Engineer: The target is a histidyl-tRNA synthetase from Bacteroidota, possibly just one domain of it: MEYKRLSTEQFEALHQEFATFLAANSIDKKEWDQLKNQDSPQAENILDGFSDLVWNDVLSKNLFIEHLNPQHLFLFECLDEQMNLVLVKSEDKTKDFTSPDGFKWLEANLQSDSITLFQSQKKYQNRNHDIFDLIQKGARITEGTYFKSITSFLSNPS

The starting design is a 65-residue minibinder: KLKVIIVNGDDDDEDEEELDLYEYFDETAEQESDFYERYKKAAEQQAILYAIALRRGLSLDELER

In silico complex, binder last:
């Protein structure tokens, strides 16, 4: 198994997709119930195979992932060959980046003395595993709104 | 005014100390241990929502409605 077995709740959310996966492997509902009831090694392999399929679908895409705390914005752009990282670090403890008001303040005050922006590019060691590791540490997939906003400002500072 | 620091991760210059923002993220996330399981669970859930969106031809916005 390459990544992580999906939880029961995650399988339930993907039940339509799992049924399609079983059908693509020529396994109908009755046959699947028998494989599970027999505690068959084949049943375990099917569960692991679907779990890795789901993770591979996600991880092979160009992604924006992010992690926010009150004083940091870690913004990742996950491309084919490299990852682009923007970090916004604040020393102003009165503003909380996890709140909408805190982010609005940040957009208007990127030039504040309390704000430092860091930019980095990193080549992957193993692309999909590197991204998986970040997600497992609490970086979540987004539409990239914060990353695009900050990088747009860096390209056209006022 | 605007402070921007460009970091070269594997650059072999004469500076003895190298800032690695990926490593800094790792350390920062680990220090948030009180809510670490919540962050991990939320990140996994968002990844699975993205998987559903991909297979059903939806965007994340369409699923989050």
């Amino acid at each position: 198994m390459e990544y992580k077995r999906l939880s029961t709740e995650q399988f339930e959310a993907l039940h339509q997709e799992f049924a399609t996966f079983l059908a693509a492997n020529s396994i109908d509902k009755k046959e699947w119930d028998q494989l599970k009831n027999q505690d068959s090694p084949q049943a375990e392999n099917i569960l692991d195979g679907f779990s890795d399929l789901v993770w591979n679908d996600v991880l092979s895409k160009n992604l924006f992932i992010e992690h926010l705390n009150p004083q940091h914005l870690f913004l990742f752009e996950c491309l084919d060959e490299q990852m682009n990282l923007v970090l916004v670090k604040s020393e102003d403890k009165t503003k909380d980046f996890t709140s909408p008001d805190g982010f609005k303040w940040l957009e208007a005050n990127l030039q504040s003395d309390s704000i430092t922006l860091f930019q980095s590019q990193k080549k992957y060691q193993n692309r999909n595993h590197d991204i998986f590791d970040l997600i497992q540490k609490g970086a979540r997939i987004t539409e990239g709104t914060y990353f695009k906003s900050i990088t747009s400002f860096l390209s056209n500072p006022s | 005014k605007l402070k921007v620091i460009i970091v070269n991760g594997d650059d072999d210059d004469e500076d003895e100390e190298e800032l690695d923002l990926y490593e800094y993220f790792d350390e920062t996330a680990e220090q948030e241990s009180d809510f670490y399981e919540r962050y991990k669970k939320a990140a996994e859930q968002q990844a699975i929502l993205y998987a559903i969106a991909l297979r059903r031809g939806l965007s994340l916005d369409e699923l989050e409605r």

How does it sit?

Analyst: All structures and binding outcomes here are predictions from modeled complexes, not measurements. The binder's first strand pairs with the target's strand at Leu117 and Gln119. Its long helix lays Leu21, Tyr24 and Phe25 across the target's sheet, around Phe74, Phe76, Leu85 and Leu87. Further along, that helix passes the target's Ile135 and Trp55 and reaches Glu17 and Asp57.

Engineer: What does Leu21Phe do to the binder?

Analyst: It scores level with the start, which remains the running best. Near the beginning of the long helix, the ring keeps leucine's contacts with target Leu85, Phe118 and Ser120 and adds Leu87, to no evident advantage.

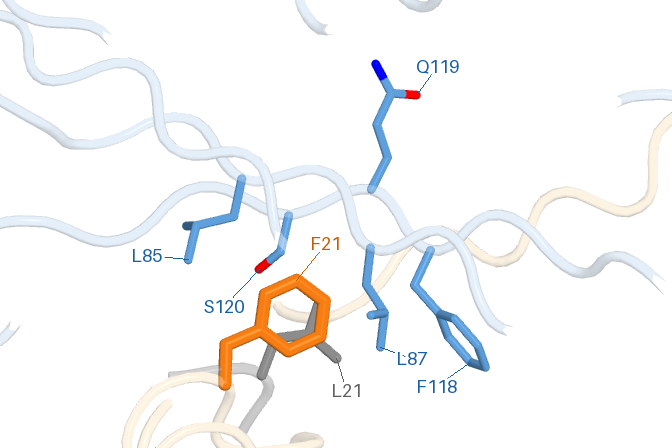
Leu21Phe beside target Leu85, Leu87, Phe118 and Ser120, with the old side chain gray, the new one orange and target residues blue. In every panel, a dashed line is a polar contact in that particular model; a bond that most other predictions lack is treated as absent in the text.

Engineer: And Val4Ile, in the strand?

Analyst: Predicted binding is essentially unchanged, so valine stays. Isoleucine still meets the target's Leu154 but loses Gln119. Both side chains are branched and suit a strand, which may make them interchangeable.

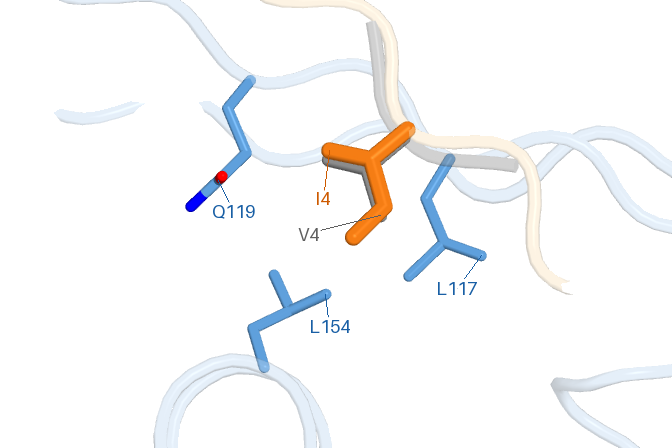
Val4Ile with target Leu117, Gln119 and Leu154.

Engineer: What about Leu21Pro?

Analyst: It outperforms the start in silico and becomes the running best. Proline keeps leucine's partners and adds target Leu87, while binder Tyr24 gains target Lys89. Phenylalanine also reaches Leu87, so that contact alone is an unlikely explanation. Proline's rigid ring may instead steady the beginning of the helix.

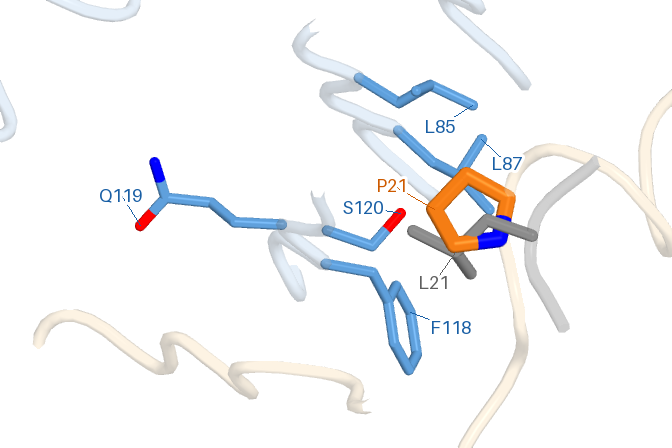
Leu21Pro with target Leu85, Leu87, Phe118 and Ser120.

Engineer: How does Asp26Glu + Arg55Tyr fare?

Analyst: The pair is predicted to boost binding, and both replacements carry forward. Glu26 keeps the salt bridge to target Lys137, though it nears the like-charged Asp133. Late in the long helix, Tyr55 trades arginine's salt bridge with target Asp57 for a hydrogen bond, and lies against Leu14 as well as Glu17. A ring with a polar tip plausibly suits that mixed surface, but neither replacement is tested alone.

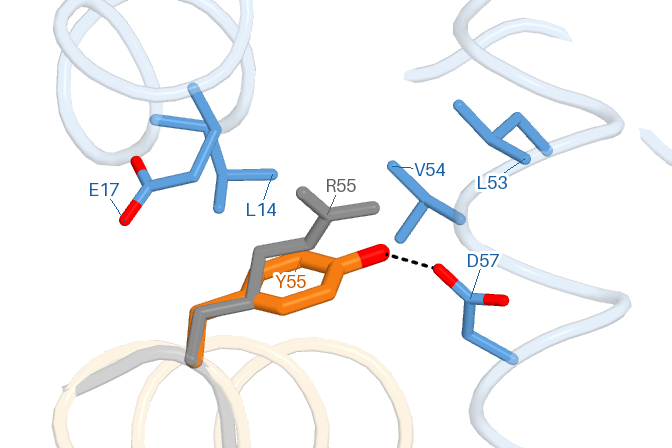
Arg55Tyr with target Leu14, Glu17 and Asp57.

Engineer: What comes of Glu16Pro + Thr28Val + Lys40Arg?

Analyst: This mutant scores above the running best and takes its place. Loop position 16 has no lasting target contact either way, and Val28 meets target Phe74 as threonine does. Arg40 rests against target Gln136, which lysine only grazes, but approaches the positive Lys4. These contacts don't clearly explain the gain.

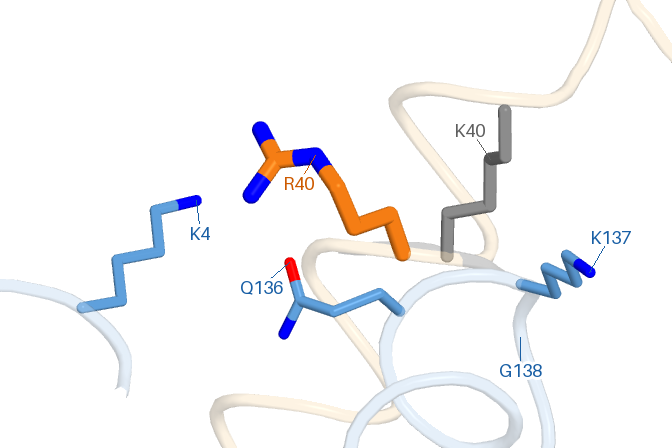
Lys40Arg with target Lys4, Gln136 and Gly138.

Engineer: And Lys1Gly + Glu14Asn + Tyr22Phe?

Analyst: Together they are predicted to boost binding, giving a new running best. Gly1 makes backbone hydrogen bonds to target Gln111, which lysine only brushes, and Asp113. Loop position 14 still has no steady partner. Without the hydroxyl, Phe22 keeps target Met83, Leu85 and Lys122, leaves Leu134, and gains Phe76, Ser120 and Gln121. The binder's Gly9 also forms backbone bonds to target Ser120 and Gln121, and its Asp10 meets Lys122. Longer backbone pairing and a better-seated ring could both contribute.

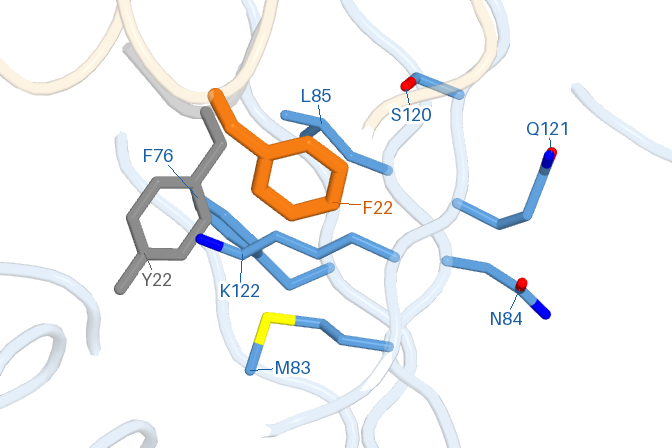
Tyr22Phe with target Phe76, Met83, Leu85, Ser120 and Lys122.

Engineer: What happens with Gly9Pro + Phe25Ile?

Analyst: It underperforms the running best in silico and is dropped. Proline, which has no backbone amide hydrogen, loses glycine's bonds to target Ser120 and Gln121, and neighboring Asp10 lets go of target Lys122 and Lys123. Ile25 keeps target Phe74, Phe76 and Leu134 but misses His67 and Lys137. Either loss could matter.

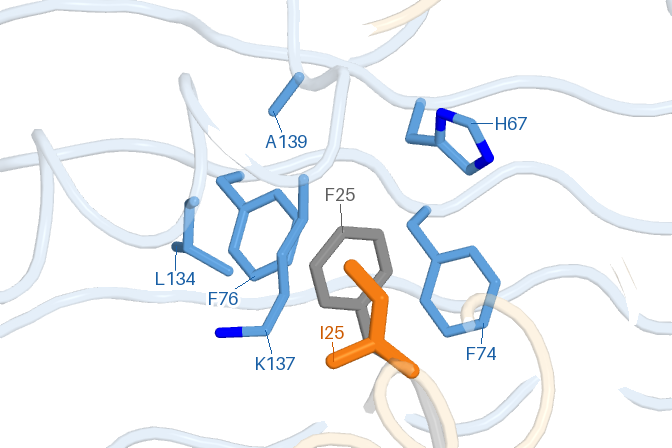
Phe25Ile with target His67, Phe74, Phe76, Leu134 and Lys137.

Engineer: Does Ile6Thr change anything?

Analyst: It scores about even, so isoleucine stays. Both residues only skim the target's Gln119, which probably explains why this strand position accepts a polar side chain.

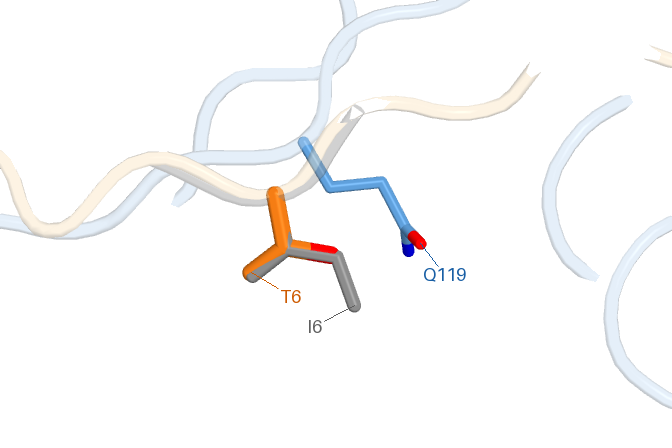
Ile6Thr with target Gln119.

Engineer: How about Phe25Leu + Ala47Val + Asp61Thr?

Analyst: The combination is predicted to diminish binding and isn't kept. Leu25 holds target His67, Phe74 and Phe76 but loses Leu134 and Lys137. Val47 adds target Val58 and Ile135 to alanine's Trp55 contact, yet binder Ile48 loses Leu6 and Trp55, perhaps through crowding. Thr61 removes a negative charge near target Glu143, but any benefit appears outweighed.

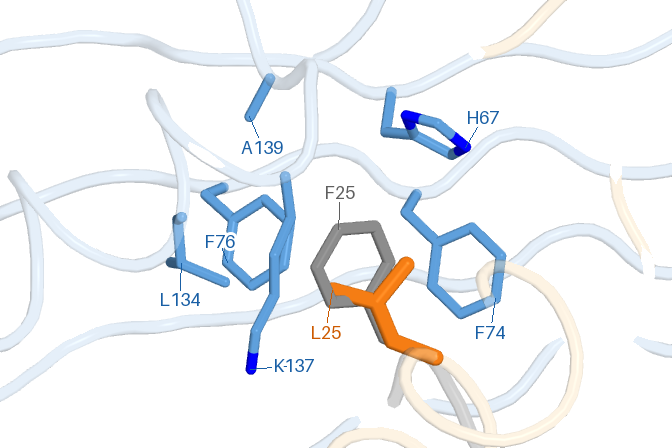
Phe25Leu with target His67, Phe74, Phe76, Leu134 and Lys137.

Engineer: And Ile48Phe alone?

Analyst: Predicted binding holds steady, and the running best stands. This helix position keeps target Gln10 while swapping Leu6 and Trp55 for Ala13 and Leu14. One nonpolar contact patch seems to substitute for another.

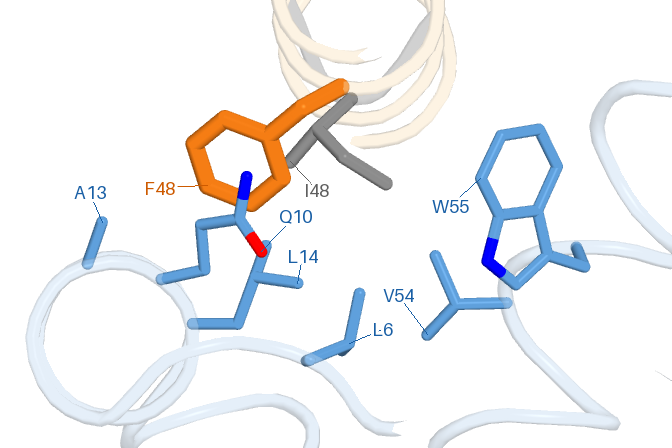
Ile48Phe with target Leu6, Gln10, Ala13, Leu14 and Trp55.

Engineer: What does Leu2Ala + Ile6Ala + Gly9Phe give?

Analyst: It scores below the running best and is set aside. Ala2 retains target Gln111 and Phe153 but loses Leu110, while position 6 remains marginal. Phe9 loses glycine's backbone bonds without finding a steady partner, and Asp10 again leaves target Lys122 and Lys123. The loop may need glycine's flexibility, though the trimmed leucine could also cost something.

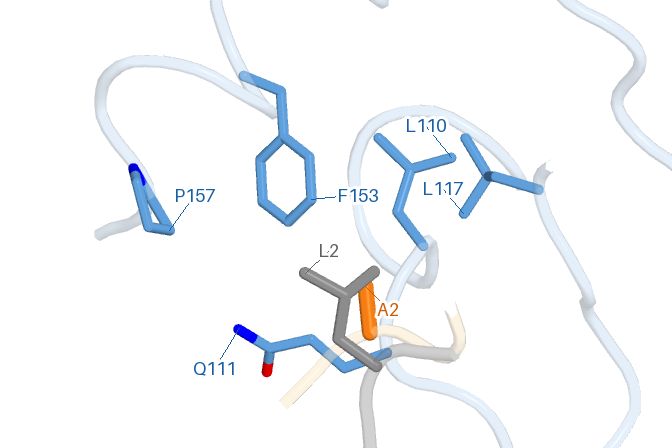
Leu2Ala with target Leu110, Gln111 and Phe153.

Engineer: What about Leu19Ile + Ile48Gln + Tyr55Arg?

Analyst: That mutant scores far below the running best and is discarded. The binder shifts on the target. Ile19 keeps leucine's contacts with target Lys89 and Phe118, but Gln48 leaves Leu6, Gln10 and Trp55 for Arg140 and Ile141, and Arg55 holds none of tyrosine's partners. Arginine does reach the target in the starting design, so it is unlikely to be the whole cause. Losing two largely nonpolar anchors together may let the helix slip.

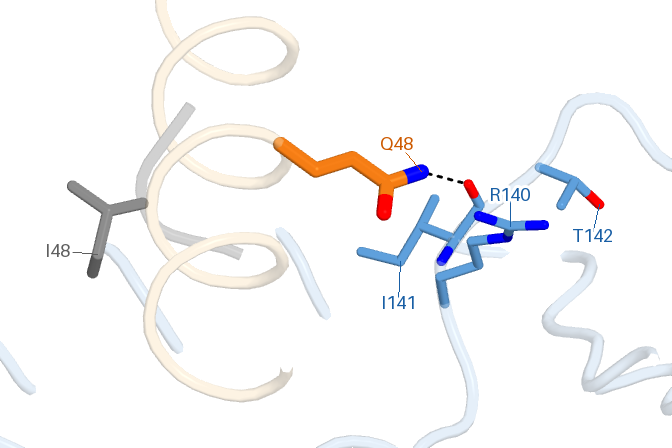
Ile48Gln with target Arg140 and Ile141, the old binder overlaid on the new pose.

Engineer: How does Ile5Trp + Leu19Val + Phe25Thr do?

Analyst: It underperforms in silico, so none of these is retained. Trp5 preserves the strand pairing and the contact with target Phe118 but loses Thr116. The shorter Val19 loses target Lys89. Thr25 keeps only target Phe74 and Phe76, giving up His67, Leu134 and Lys137. Thinner packing at each position is a plausible cause.

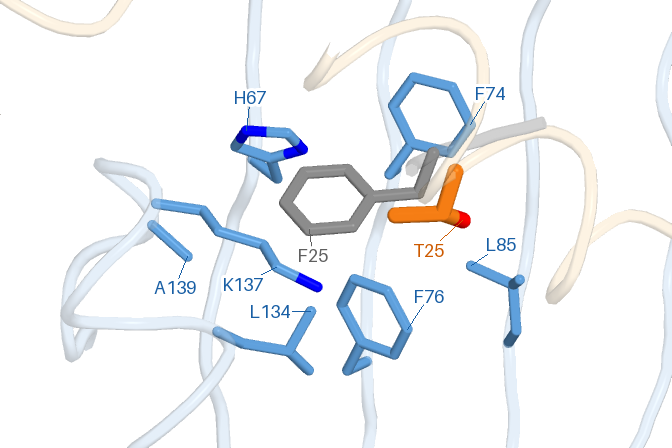
Phe25Thr with target His67, Phe74, Phe76, Leu134 and Lys137.

Engineer: And Phe22His + Phe25Trp + Ala29Ser?

Analyst: These are predicted to diminish binding, leaving the running best in place. Trp25 keeps all of phenylalanine's partners and adds target Ala139, and Ser29 moves from grazing target Lys137 to resting on it. His22 hydrogen-bonds to target Ser120 but loses Phe76, Met83 and Gln121. A polar ring may suit that greasy patch poorly, although tryptophan's bulk could share the blame.

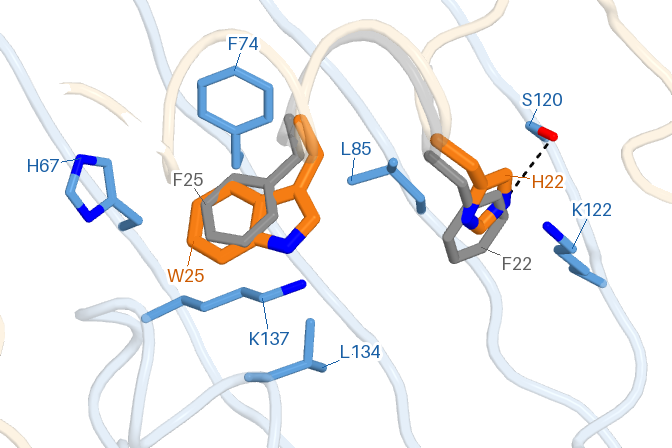
Phe25Trp and Phe22His with target His67, Phe74, Leu85, Ser120 and Leu134.

Engineer: What is the effect of Glu44Phe + Tyr50Leu?

Analyst: The pair scores below the running best and isn't adopted. Phe44 gains target Phe132 and Ile135 but forfeits glutamate's salt bridge to Lys4 and hydrogen bond to Gln136. Leu50 keeps target Ile141 while losing tyrosine's reach to Val58, Lys61 and Leu63. The added nonpolar contact apparently fails to repay those losses along the helix.

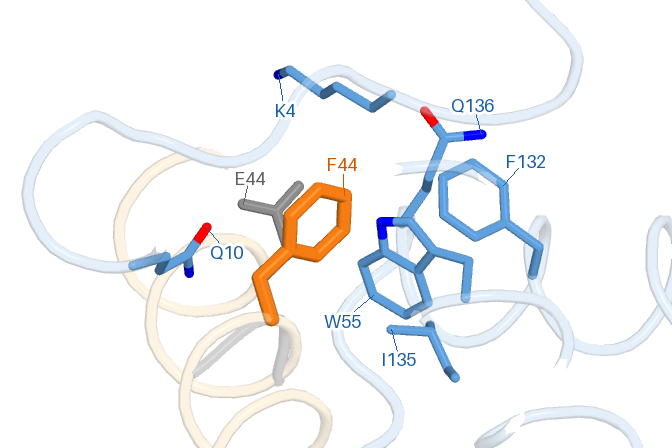
Glu44Phe with target Lys4, Trp55, Phe132, Ile135 and Gln136.

Engineer: What about Asn8Asp?

Analyst: It makes no appreciable difference to predicted binding, so asparagine stays. At the strand's end, either residue only brushes target Ser120 and Gln121. Binder Asp10 stops resting against target Lys123, at no evident cost.

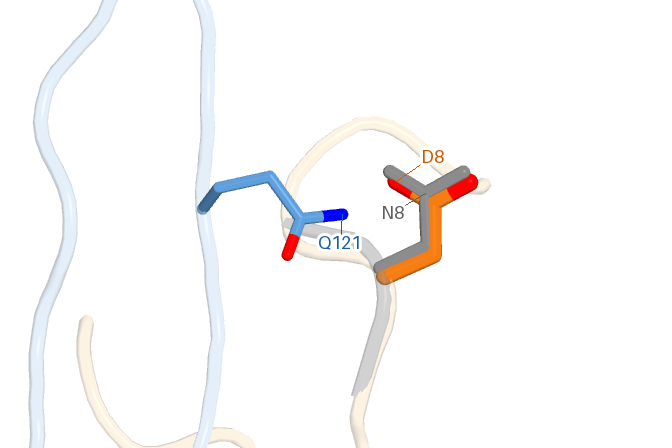
Asn8Asp with target Gln121.

Engineer: And Leu60Met?

Analyst: It performs on a par in silico and isn't carried forward. In the binder's second helix, both side chains make only glancing contact with target Glu143, so there is probably little to gain or lose.

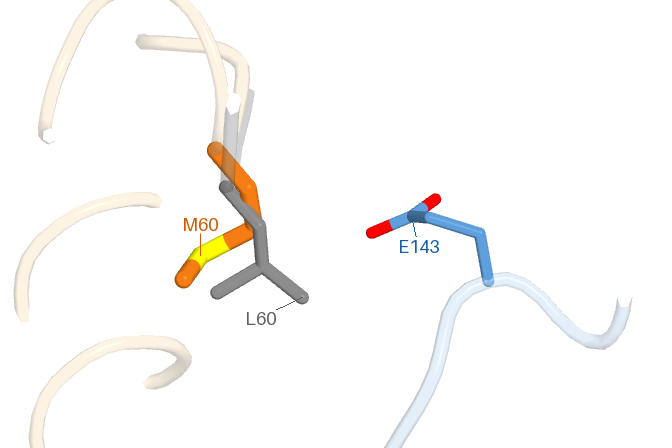
Leu60Met with target Glu143.

Engineer: How does Gly9Pro + Gln46Asn turn out?

Analyst: It is predicted to diminish binding and is dropped. Asn46 trades glutamine's packing against target Ile141 for a hydrogen bond to its backbone, and adds another to Arg140. Pro9 touches target Gln121 but loses glycine's backbone bonds, and Asp10 again releases Lys122 and Lys123. That recurring pattern points to position 9, though it is never changed alone.

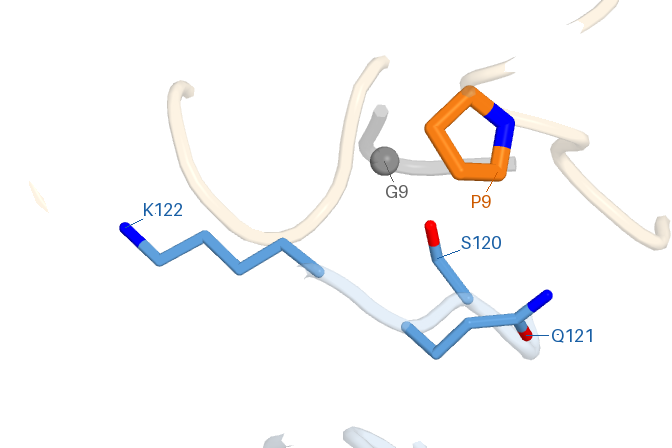
Gly9Pro with target Ser120, Gln121 and Lys122.

Engineer: Which design is best overall?

Analyst: The one carrying Lys1Gly + Glu14Asn + Glu16Pro + Leu21Pro + Tyr22Phe + Asp26Glu + Thr28Val + Lys40Arg + Arg55Tyr. It scores far above the start, and its interface is predicted with confidence: GLKVIIVNGDDDDNDPEELDPFEYFEEVAEQESDFYERYRKAAEQQAILYAIALYRGLSLDELER

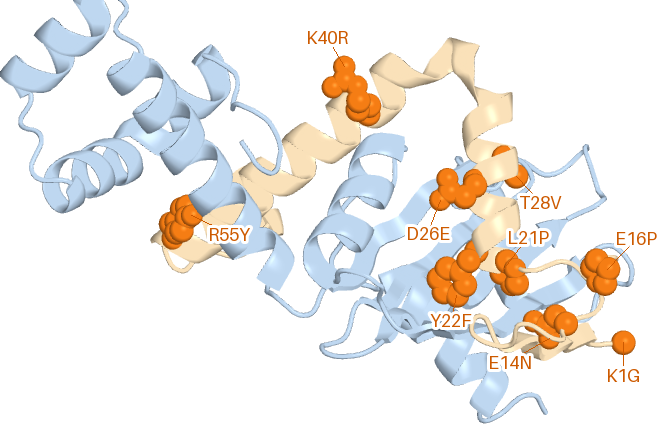
The final complex, with the target pale blue, the binder pale orange and side chains that differ from the start as orange spheres.

Engineer: So what does this target want from a binder?

Analyst: The predictions favor a strand paired with target Leu117 and Gln119, with backbone bonds extending from binder Gly1 at one end to Gly9 at the other. Over the target's sheet, they favor proline at binder position 21, the only replacement that wins alone, and phenylalanines at 22 and 25. Further along the helix, they favor Glu44 against target Lys4 and Gln136, a nonpolar side chain at 48, and tyrosines at 50 and 55 that span nonpolar and charged residues. Binder positions 4, 6, 8 and 60 tolerate the modest swaps tried.

The changes to avoid come from combined mutants, so individual blame is uncertain. The predictions disfavor proline or a bulky residue at 9, a polar ring at 22, either shrinking or enlarging Phe25, and giving up Glu44 and Tyr50 together. Above all, they disfavor putting polar side chains at both 48 and 55, where the helix seems to need nonpolar contact to hold its place.